Researcher: The target is an HNH endonuclease, with this sequence: MREKLSLARLKELLSYSPETGAFTWLKNRGRITAGDFAGNLDTRGYVRIIIDGKKYRAHRLAWLYTHGKWPEDQIDHVNGNCSDNRLENLREATCSQNNFNKPLQKNNTSGVKGVYWHKGKQRWTAMCRVNGKRFTVGTFIELEKAAEAIRDFRKANHGSFARNS

The starting minibinder is: SFKRELKIAKRLLKQLEELYKEVKELAKSGNEEAKRLASKIAQGISQIRNVIENDPNEDKFEPLAEMVRYVKRWLKRYRRLAKEAKKQ

Co-folded model of the target and the binder:
């Protein structure tokens, strides 16, 4: 109940592109120019948009825009990039998923080197550099499997002092 | 065509990064408009970077092309705003 912006008001003011993750303003309003990217990056990397004097996080607005109602839980960024508000990168977490995701969030910012989300395959892709060239180690449905695979690949191919550097 | 759009997108990103550096220097002098512009330019950099880095293949030509068109218009506008901010 804290978020009171209606779907109708949101669609009156802004257009959301699920494929790029961008919100753009539909109307000139004060200092706002129609067609401009809406929002600003905050220090934590989230996009915030001010609407009618209130601050909203763009990923939550994307959910409202797409599903017609506010999310009941937190919305996570699957690839860990808080400014990447493409629909495919957003998921709603339940209380159980929130507890499960806390360990994943400590290493889910793609802070595991060489692990990236591949949208076309809808899988985590593990990639590693060997002799300056990139190799795909594998693709995985679960982030933890991708992280395990790249860790094992690095142990086998880089030695301890070459890892992550 | 995808390859050409990706090249254009990477060129636009470089131009945004150059503009960001200019505006950040002006913001260091206490220019409040430059501080606000720097935040907006950083958002634009993030948006185009997300498209370039998260979609390296031809299946995503249409979102890439759309982002390129948006950023071209946006960059032109923000260059003008940065010039105006320098005048104070």
């Amino acid at each position: 109940m804290r978020e009171k912006l209606s779907l109708a008001r949101l669609k009156e003011l802004l257009s959301y592109s699920p494929e790029t993750g961008a919100f753009t303003w539909l109307k000139n309003r004060g200092r706002i120019t129609a067609g401009d990217f809406a929002g600003n990056l905050d220090t934590r990397g989230y996009v915030r948009i001010i609407i009618d004097g209130k601050k909203y996080r763009a990923h939550r607005l994307a959910w409202l825009y797409t599903h017609g109602k506010w999310p009941e839980d937190q919305i996570d960024h699957v690839n860990g990039n808080c400014s990447d508000n493409r629909l495919e990168n957003l998921r709603e977490a339940t209380c159980s998923q929130n507890n499960f995701n806390k360990p994943l969030q400590k290493n889910n910012t793609s802070g595991v080197k060489g692990v990236y989300w591949h949208k076309g395959k809808q899988r985590w892709t593990a990639m590693c550099r060997v002799n300056g060239k990139r190799f795909t180690v594998g693709t995985f449905i679960e982030l933890e499997k991708a992280a395990e695979a790249i860790r094992d690949f690095r142990k086998a191919n880089h030695g301890s002092f070459a890892r992550n550097s | 065509s995808f390859k050409r759009e990706l090249k254009i997108a990477k060129r636009l990103l470089k131009q945004l990064e150059e503009l960001y550096k200019e505006v950040k220097e002006l913001a260091k002098s206490g220019n409040e408009e430059a501080k606000r512009l720097a935040s907006k330019i950083a958002q634009g950099i993030s948006q185009i970077r997300n498209v370039i880095e998260n979609d390296p293949n031809e299946d995503k030509f249409e979102p890439l092309a759309e982002m390129v068109r948006y950023v071209k218009r946006w960059l032109k506008r923000y260059r003008r705003l940065a010039k105006e901010a320098k005048k104070q």

Modeller: Every structure and outcome here comes from prediction, with nothing measured in a lab.

Researcher: The first candidate is Glu33→Gln + Lys40→Leu + Arg77→Trp. In the binder, Glu33 pairs with target Arg31, Lys40 hydrogen-bonds to the backbone of target Phe37 and Gly39, and Arg77 touches target Thr33 and pairs with target Asp36.

Modeller: Predicted affinity falls sharply, and the binder has no reliable placement. Losing two salt bridges and the backbone bonds together probably costs too much. The starting design remains the template, the best so far.

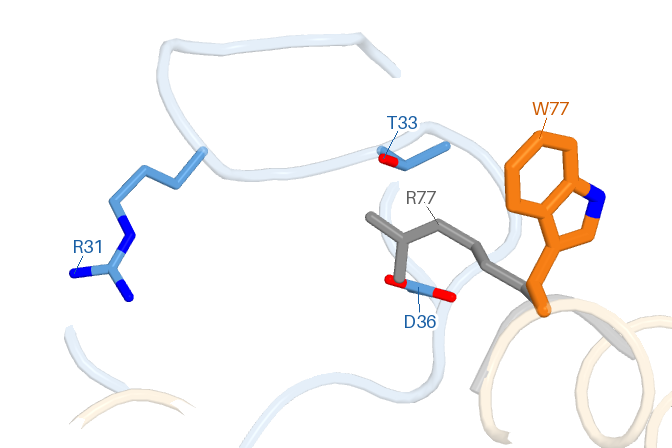
Arg77→Trp laid onto the template's pose near target Arg31, Thr33 and Asp36, with the old side chain gray, the new orange and target residues blue. Only one of the repeated predictions is pictured each time, with dashes for its possible hydrogen bonds; the description keeps to bonds found in a majority of the models.

Researcher: What about Pro63→Ala + Tyr78→Lys? Pro63 rests against target Glu19, and Tyr78 just grazes target Asp36.

Modeller: It ranks far worse, with no dependable pose. Both residues sit in helix 3, and their modest contacts don't explain the drop.

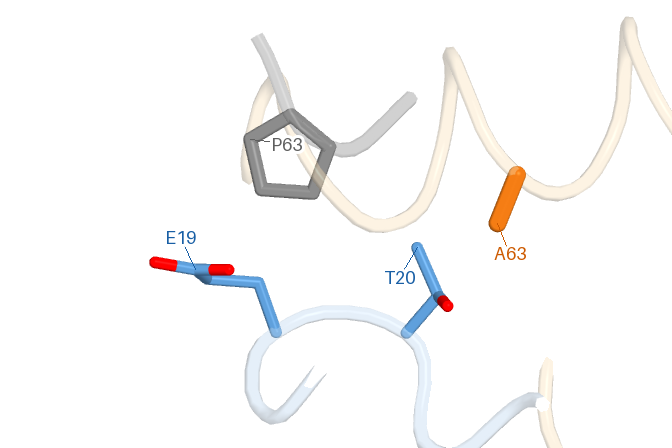
Pro63→Ala overlaid on the template's pose, with target Glu19 and Thr20.

Researcher: And Asn54→Ala + Pro63→Arg? Loop residue Asn54 hydrogen-bonds to target Asp84 and touches target Arg86, while Pro63 meets target Glu19.

Modeller: Predicted affinity is lower, and the placement is uncertain. Alanine's side chain cannot hydrogen-bond, which may matter, but either mutation could be responsible.

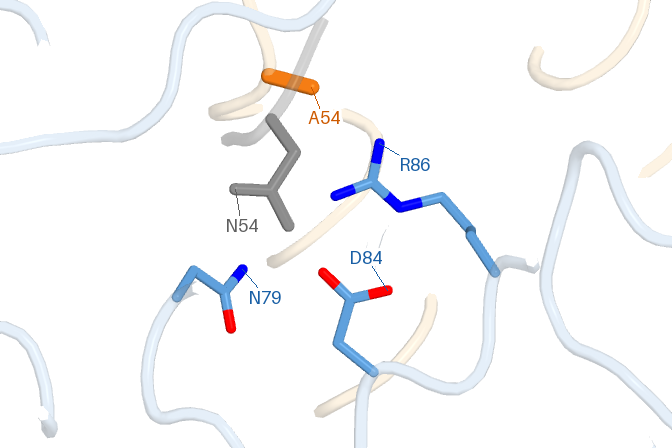
Asn54→Ala overlaid on the template's pose, with target Asn79, Asp84 and Arg86.

Researcher: In helix 2, consider Gln43→Phe + Ser46→His. Gln43 lies on target Phe37 and Gly39 and bonds to the Ala38 backbone. Ser46 hydrogen-bonds to target Ser83.

Modeller: This is a better predicted binder and becomes the template. Phe43 spreads over target Phe37, Ala38, Gly39, Asn40, Leu41 and Val47, and His46 also reaches that leucine. Covering this partly hydrophobic patch seems to outweigh the lost hydrogen bonds, though the mutations share the credit.

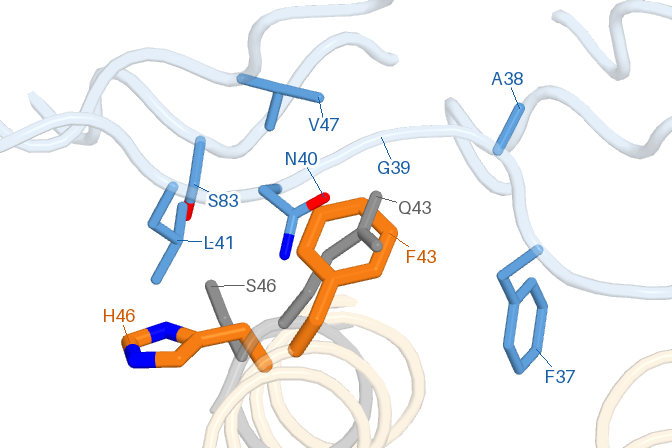
Gln43→Phe + Ser46→His with target Phe37 through Leu41, Val47 and Ser83.

Researcher: How does Glu33→Arg + Phe43→His fare? Glu33 pairs with target Arg31, and Phe43 covers that patch.

Modeller: It ranks worse. Arg33 finds no stable partner. His43 bonds to the target's Ala38 backbone but leaves Phe37 and Leu41. Despite new contacts with target Ala22 and Arg86 elsewhere, the charge reversal and reduced packing are plausible costs.

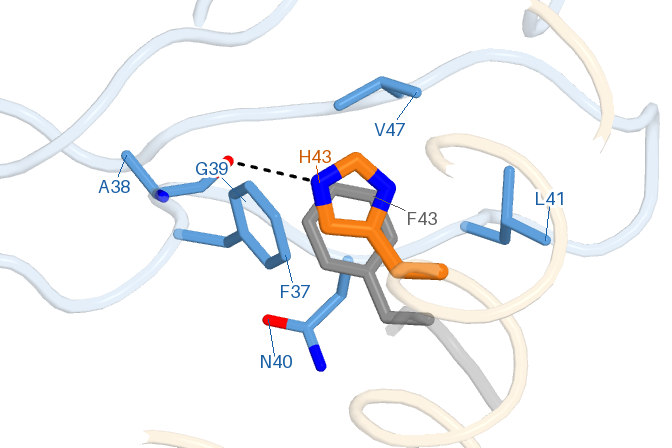
Phe43→His with target Phe37 through Leu41 and Val47.

Researcher: Take Phe43→Gln + Pro63→Trp, changing the residues on the patch and against target Glu19.

Modeller: Predicted affinity is much lower, with no trustworthy pose. The starting design docked with Gln43, so bulky Trp63 may add to the cost of losing the phenyl ring.

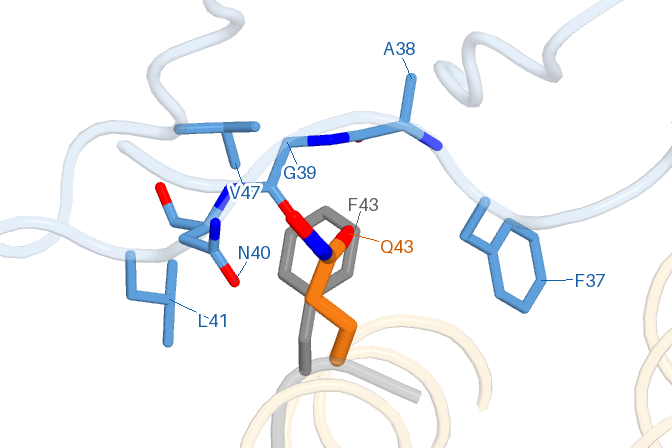
Phe43→Gln with target Phe37 through Leu41 and Val47.

Researcher: What of Asn50→Gln + Val51→Thr? Asn50 hydrogen-bonds to target Asn81 and Ser83, and Val51 touches target Thr20.

Modeller: Predicted affinity rises, and both mutations enter the template. Gln50 keeps those bonds and packs against target Asp84, while Thr51 makes no lasting contact. Binder Trp74 also gains target Asp36. The longer amide may fit this polar loop better, but its effect isn't isolated.

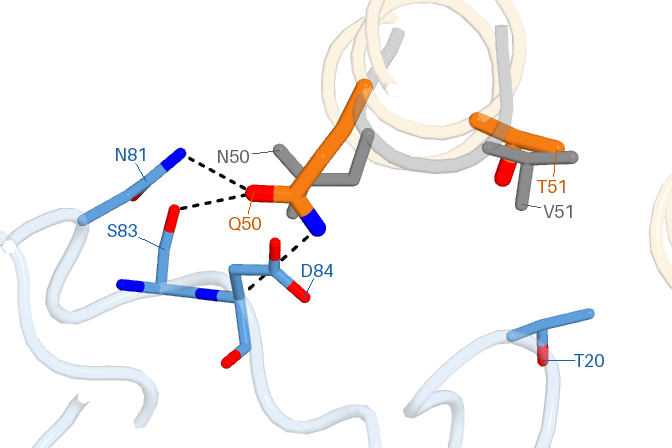
Asn50→Gln + Val51→Thr with target Thr20, Asn81, Ser83 and Asp84.

Researcher: Then His46→Tyr + Pro63→Ala? His46 now touches target Leu41 and hydrogen-bonds to target Ser83, and Pro63 still meets target Glu19.

Modeller: That is a poorer predicted binder. Both replacements keep those contacts, though binder Arg77 loses a hydrogen bond to target Thr33. The contacts offer no clear explanation.

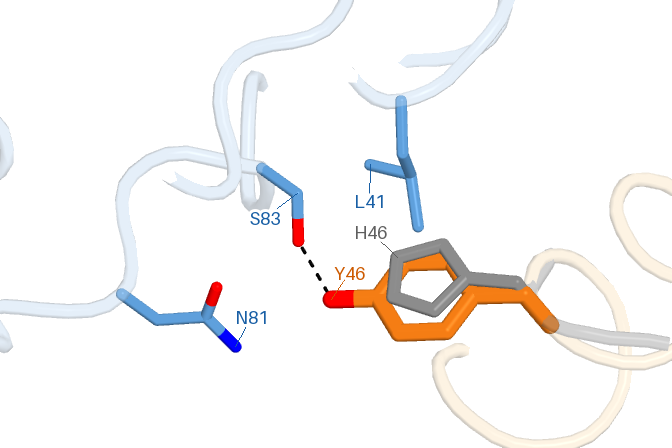
His46→Tyr with target Leu41, Asn81 and Ser83.

Researcher: What does Trp74→Phe do? In helix 3, Trp74 lies against target Asp36 and Phe37.

Modeller: It ranks better and is carried forward. Phe74 touches only target Phe37. Binder Tyr78 now packs against target Asp36 and binder Glu66 against target Thr20, although Arg77 loses its bond to target Thr33. The smaller ring may let the helix settle while preserving aromatic packing.

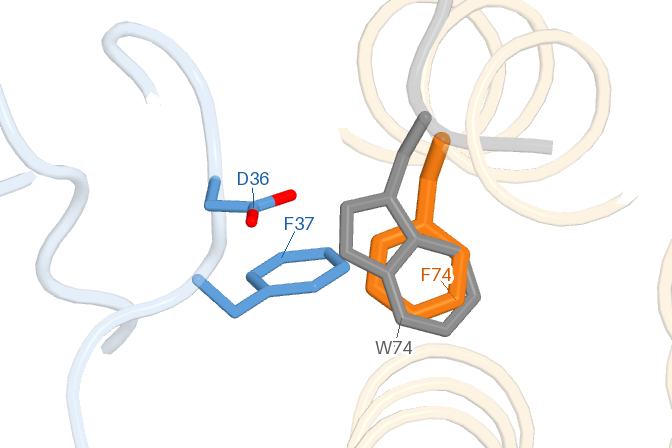
Trp74→Phe with target Asp36 and Phe37.

Researcher: How about Glu58→Pro + Lys60→His + Pro63→Ala? Glu58 has no regular partner, Lys60 pairs with target Glu88 near Arg86, and Pro63 touches target Glu19.

Modeller: Predicted affinity falls steeply, and no pose is convincing. Mostly neutral histidine would weaken the salt bridge, and moving a proline could reshape the loop leading into helix 3.

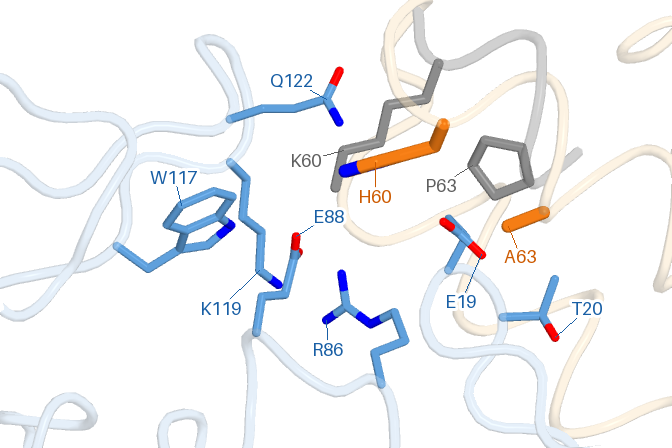
Lys60→His + Pro63→Ala overlaid on the template's pose, with nearby target residues including Glu19, Arg86 and Glu88.

Researcher: Consider Arg36→Tyr + Asn54→Tyr + Tyr78→His. Binder Arg36 lies against the like-charged target Arg31, Asn54 contacts target Asp84 and Arg86, and Tyr78 hydrogen-bonds to target Asp36.

Modeller: It is a much poorer predicted binder, without a reliable placement. Any relief of repulsion may be outweighed by disturbing the polar contacts at positions 54 and 78.

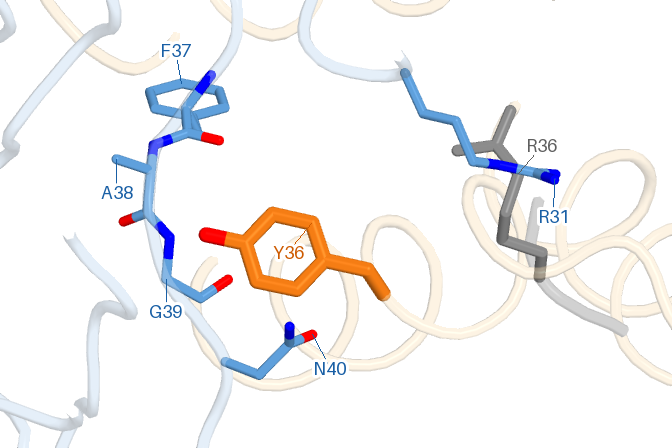
Arg36→Tyr overlaid on the template's pose, with target Arg31 and Phe37 through Asn40.

Researcher: And Glu33→Asp + Lys60→Arg + Pro63→Met? The original residues meet target Arg31, Glu88 and Glu19, respectively.

Modeller: Predicted affinity is lower. Arg60 keeps the salt bridge and Met63 adds target Thr20, but Asp33 loses its partner, perhaps because it is too short. The pose shifts, breaking hydrogen bonds from binder Gln50 to the target's Asp84 backbone and from binder Glu66 to target Ser17.

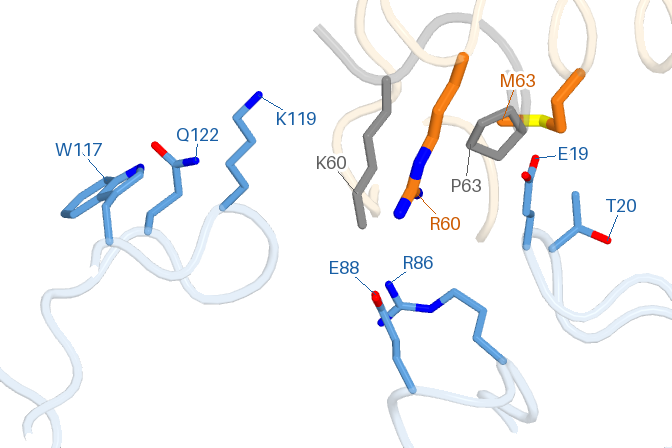
Lys60→Arg + Pro63→Met with nearby target residues including Glu19, Thr20, Arg86 and Glu88.

Researcher: What happens with Gln47→Leu + Glu62→Lys + Arg79→Lys? Binder Gln47 touches target Phe37, and the other two have no consistent contacts.

Modeller: Predicted affinity is higher, making this the template. Leu47 offers target Phe37 a nonpolar neighbor, Lys62 forms a salt bridge with target Glu19, and Lys79 stays unengaged. The first two are the likely contributors, in unknown proportion.

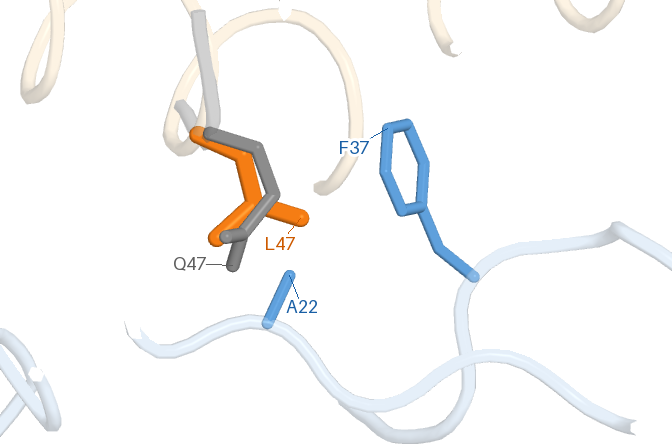
Gln47→Leu with target Ala22 and Phe37.

Researcher: Take Tyr70→Leu + Tyr78→Lys. Tyr70 rests on target Thr24 and Phe37, and Tyr78 packs against and bonds to target Asp36.

Modeller: It ranks far worse, and its placement is unresolved. Helix 3 gives up two rings, whose packing leucine and lysine probably cannot reproduce.

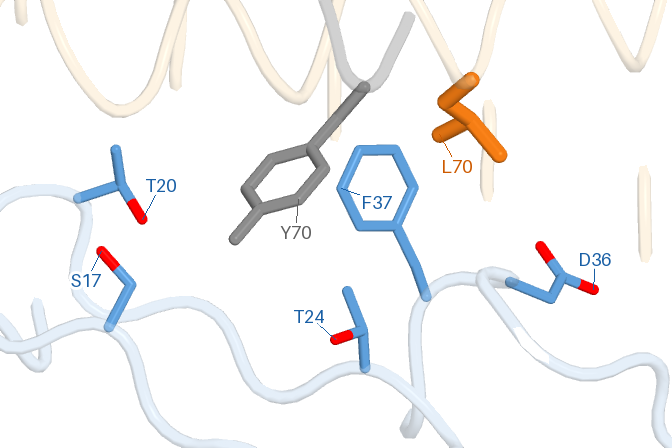
Tyr70→Leu overlaid on the template's pose, with target Ser17, Thr20, Thr24, Asp36 and Phe37.

Researcher: What about Phe43→Tyr + Arg77→Leu? Phe43 covers the patch including target Leu41, while Arg77 touches target Thr33 and pairs with target Asp36.

Modeller: Predicted affinity falls a long way. Tyr43 misses target Leu41, Leu77 keeps only target Thr33, and binder Val71 leaves target Phe37. Binder Lys40 takes over pairing with target Asp36 and Phe74 gains contacts nearby, but these apparently don't compensate.

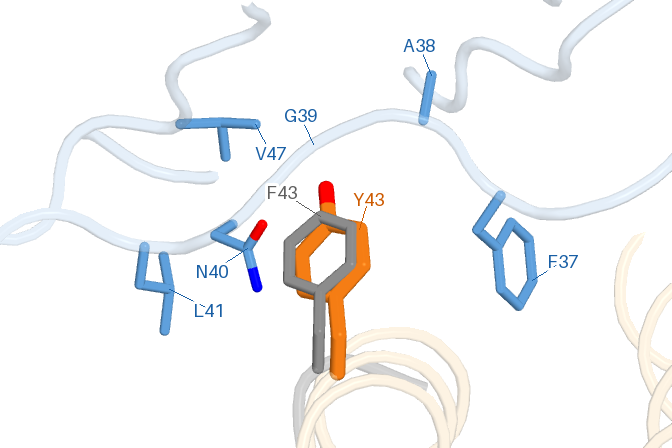
Phe43→Tyr with target Phe37 through Leu41 and Val47.

Researcher: And Phe43→Trp + Leu47→Val + Phe74→Ala? All three binder residues lie against target Phe37.

Modeller: Predicted affinity is far lower. Trp43 holds most of the patch, but binder Val47 only brushes target Ala22, and Ala74 loses contact. Bonds to target Arg31 and Asn81 also disappear. Uncovering target Phe37 is a likely cause, so tryptophan cannot be judged separately.

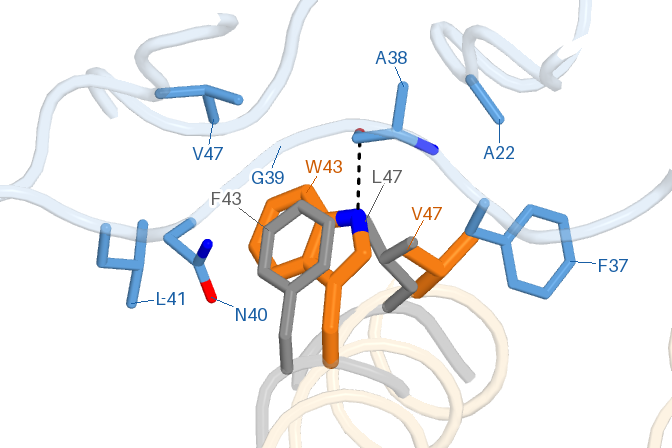
Phe43→Trp + Leu47→Val with target Ala22, Phe37 through Leu41 and Val47.

Researcher: How does Arg4→Glu + Tyr78→Lys fare? Arg4, in helix 1, has no steady hold on the target, and Tyr78 bonds to target Asp36.

Modeller: It ranks much worse, with no credible pose. Every candidate carrying Lys78 has dropped sharply, suggesting that its charge cannot replace tyrosine's ring and hydroxyl, though it never appears alone.

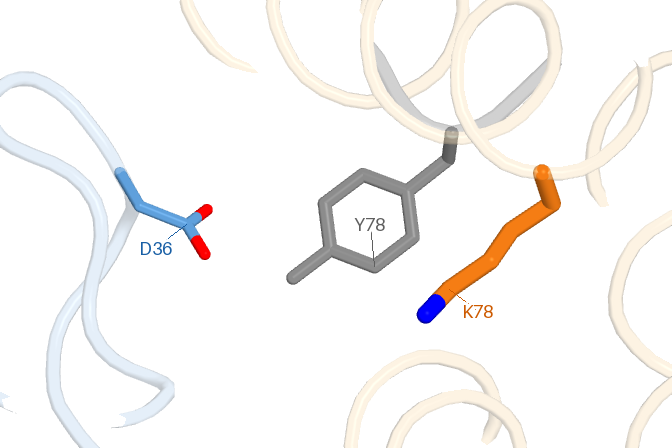
Tyr78→Lys overlaid on the template's pose, with target Asp36.

Researcher: Which design is best overall?

Modeller: The template carrying Gln43→Phe + Ser46→His + Gln47→Leu + Asn50→Gln + Val51→Thr + Glu62→Lys + Trp74→Phe + Arg79→Lys. It ranks far better than the start and has a confidently predicted interface.

Its sequence is: SFKRELKIAKRLLKQLEELYKEVKELAKSGNEEAKRLASKIAFGIHLIRQTIENDPNEDKFKPLAEMVRYVKRFLKRYKRLAKEAKKQ

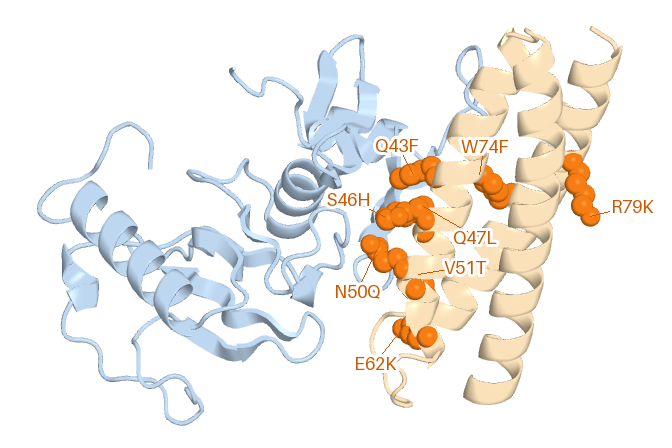
The final complex, with the target pale blue, the binder pale orange and side chains that differ from the start as orange spheres.

Researcher: So what does this target want from a binder?

Modeller: The predictions favor surrounding target Phe37 with hydrophobic and aromatic side chains from helices 2 and 3: Phe43, Leu47, Met67, Tyr70, Val71 and Phe74. Phe43 also reaches target Leu41 and Val47, and phenylalanine beats tryptophan at position 74, the only mutation isolated.

Around that core, they favor hydrogen bonds from binder Lys40 to the target backbone, His46 and Gln50 to the target's Asn81–Ser83 loop, and Tyr78 to target Asp36. Charges should be complementary: binder Glu33 for target Arg31, Lys60 for target Glu88, Lys62 for target Glu19, and Arg77 for target Asp36.

They argue against shrinking the side chains on target Phe37, putting polar groups at binder position 43, breaking those salt bridges, or replacing Asn54, Pro63 or Tyr78, though these warnings all rest on combined mutations.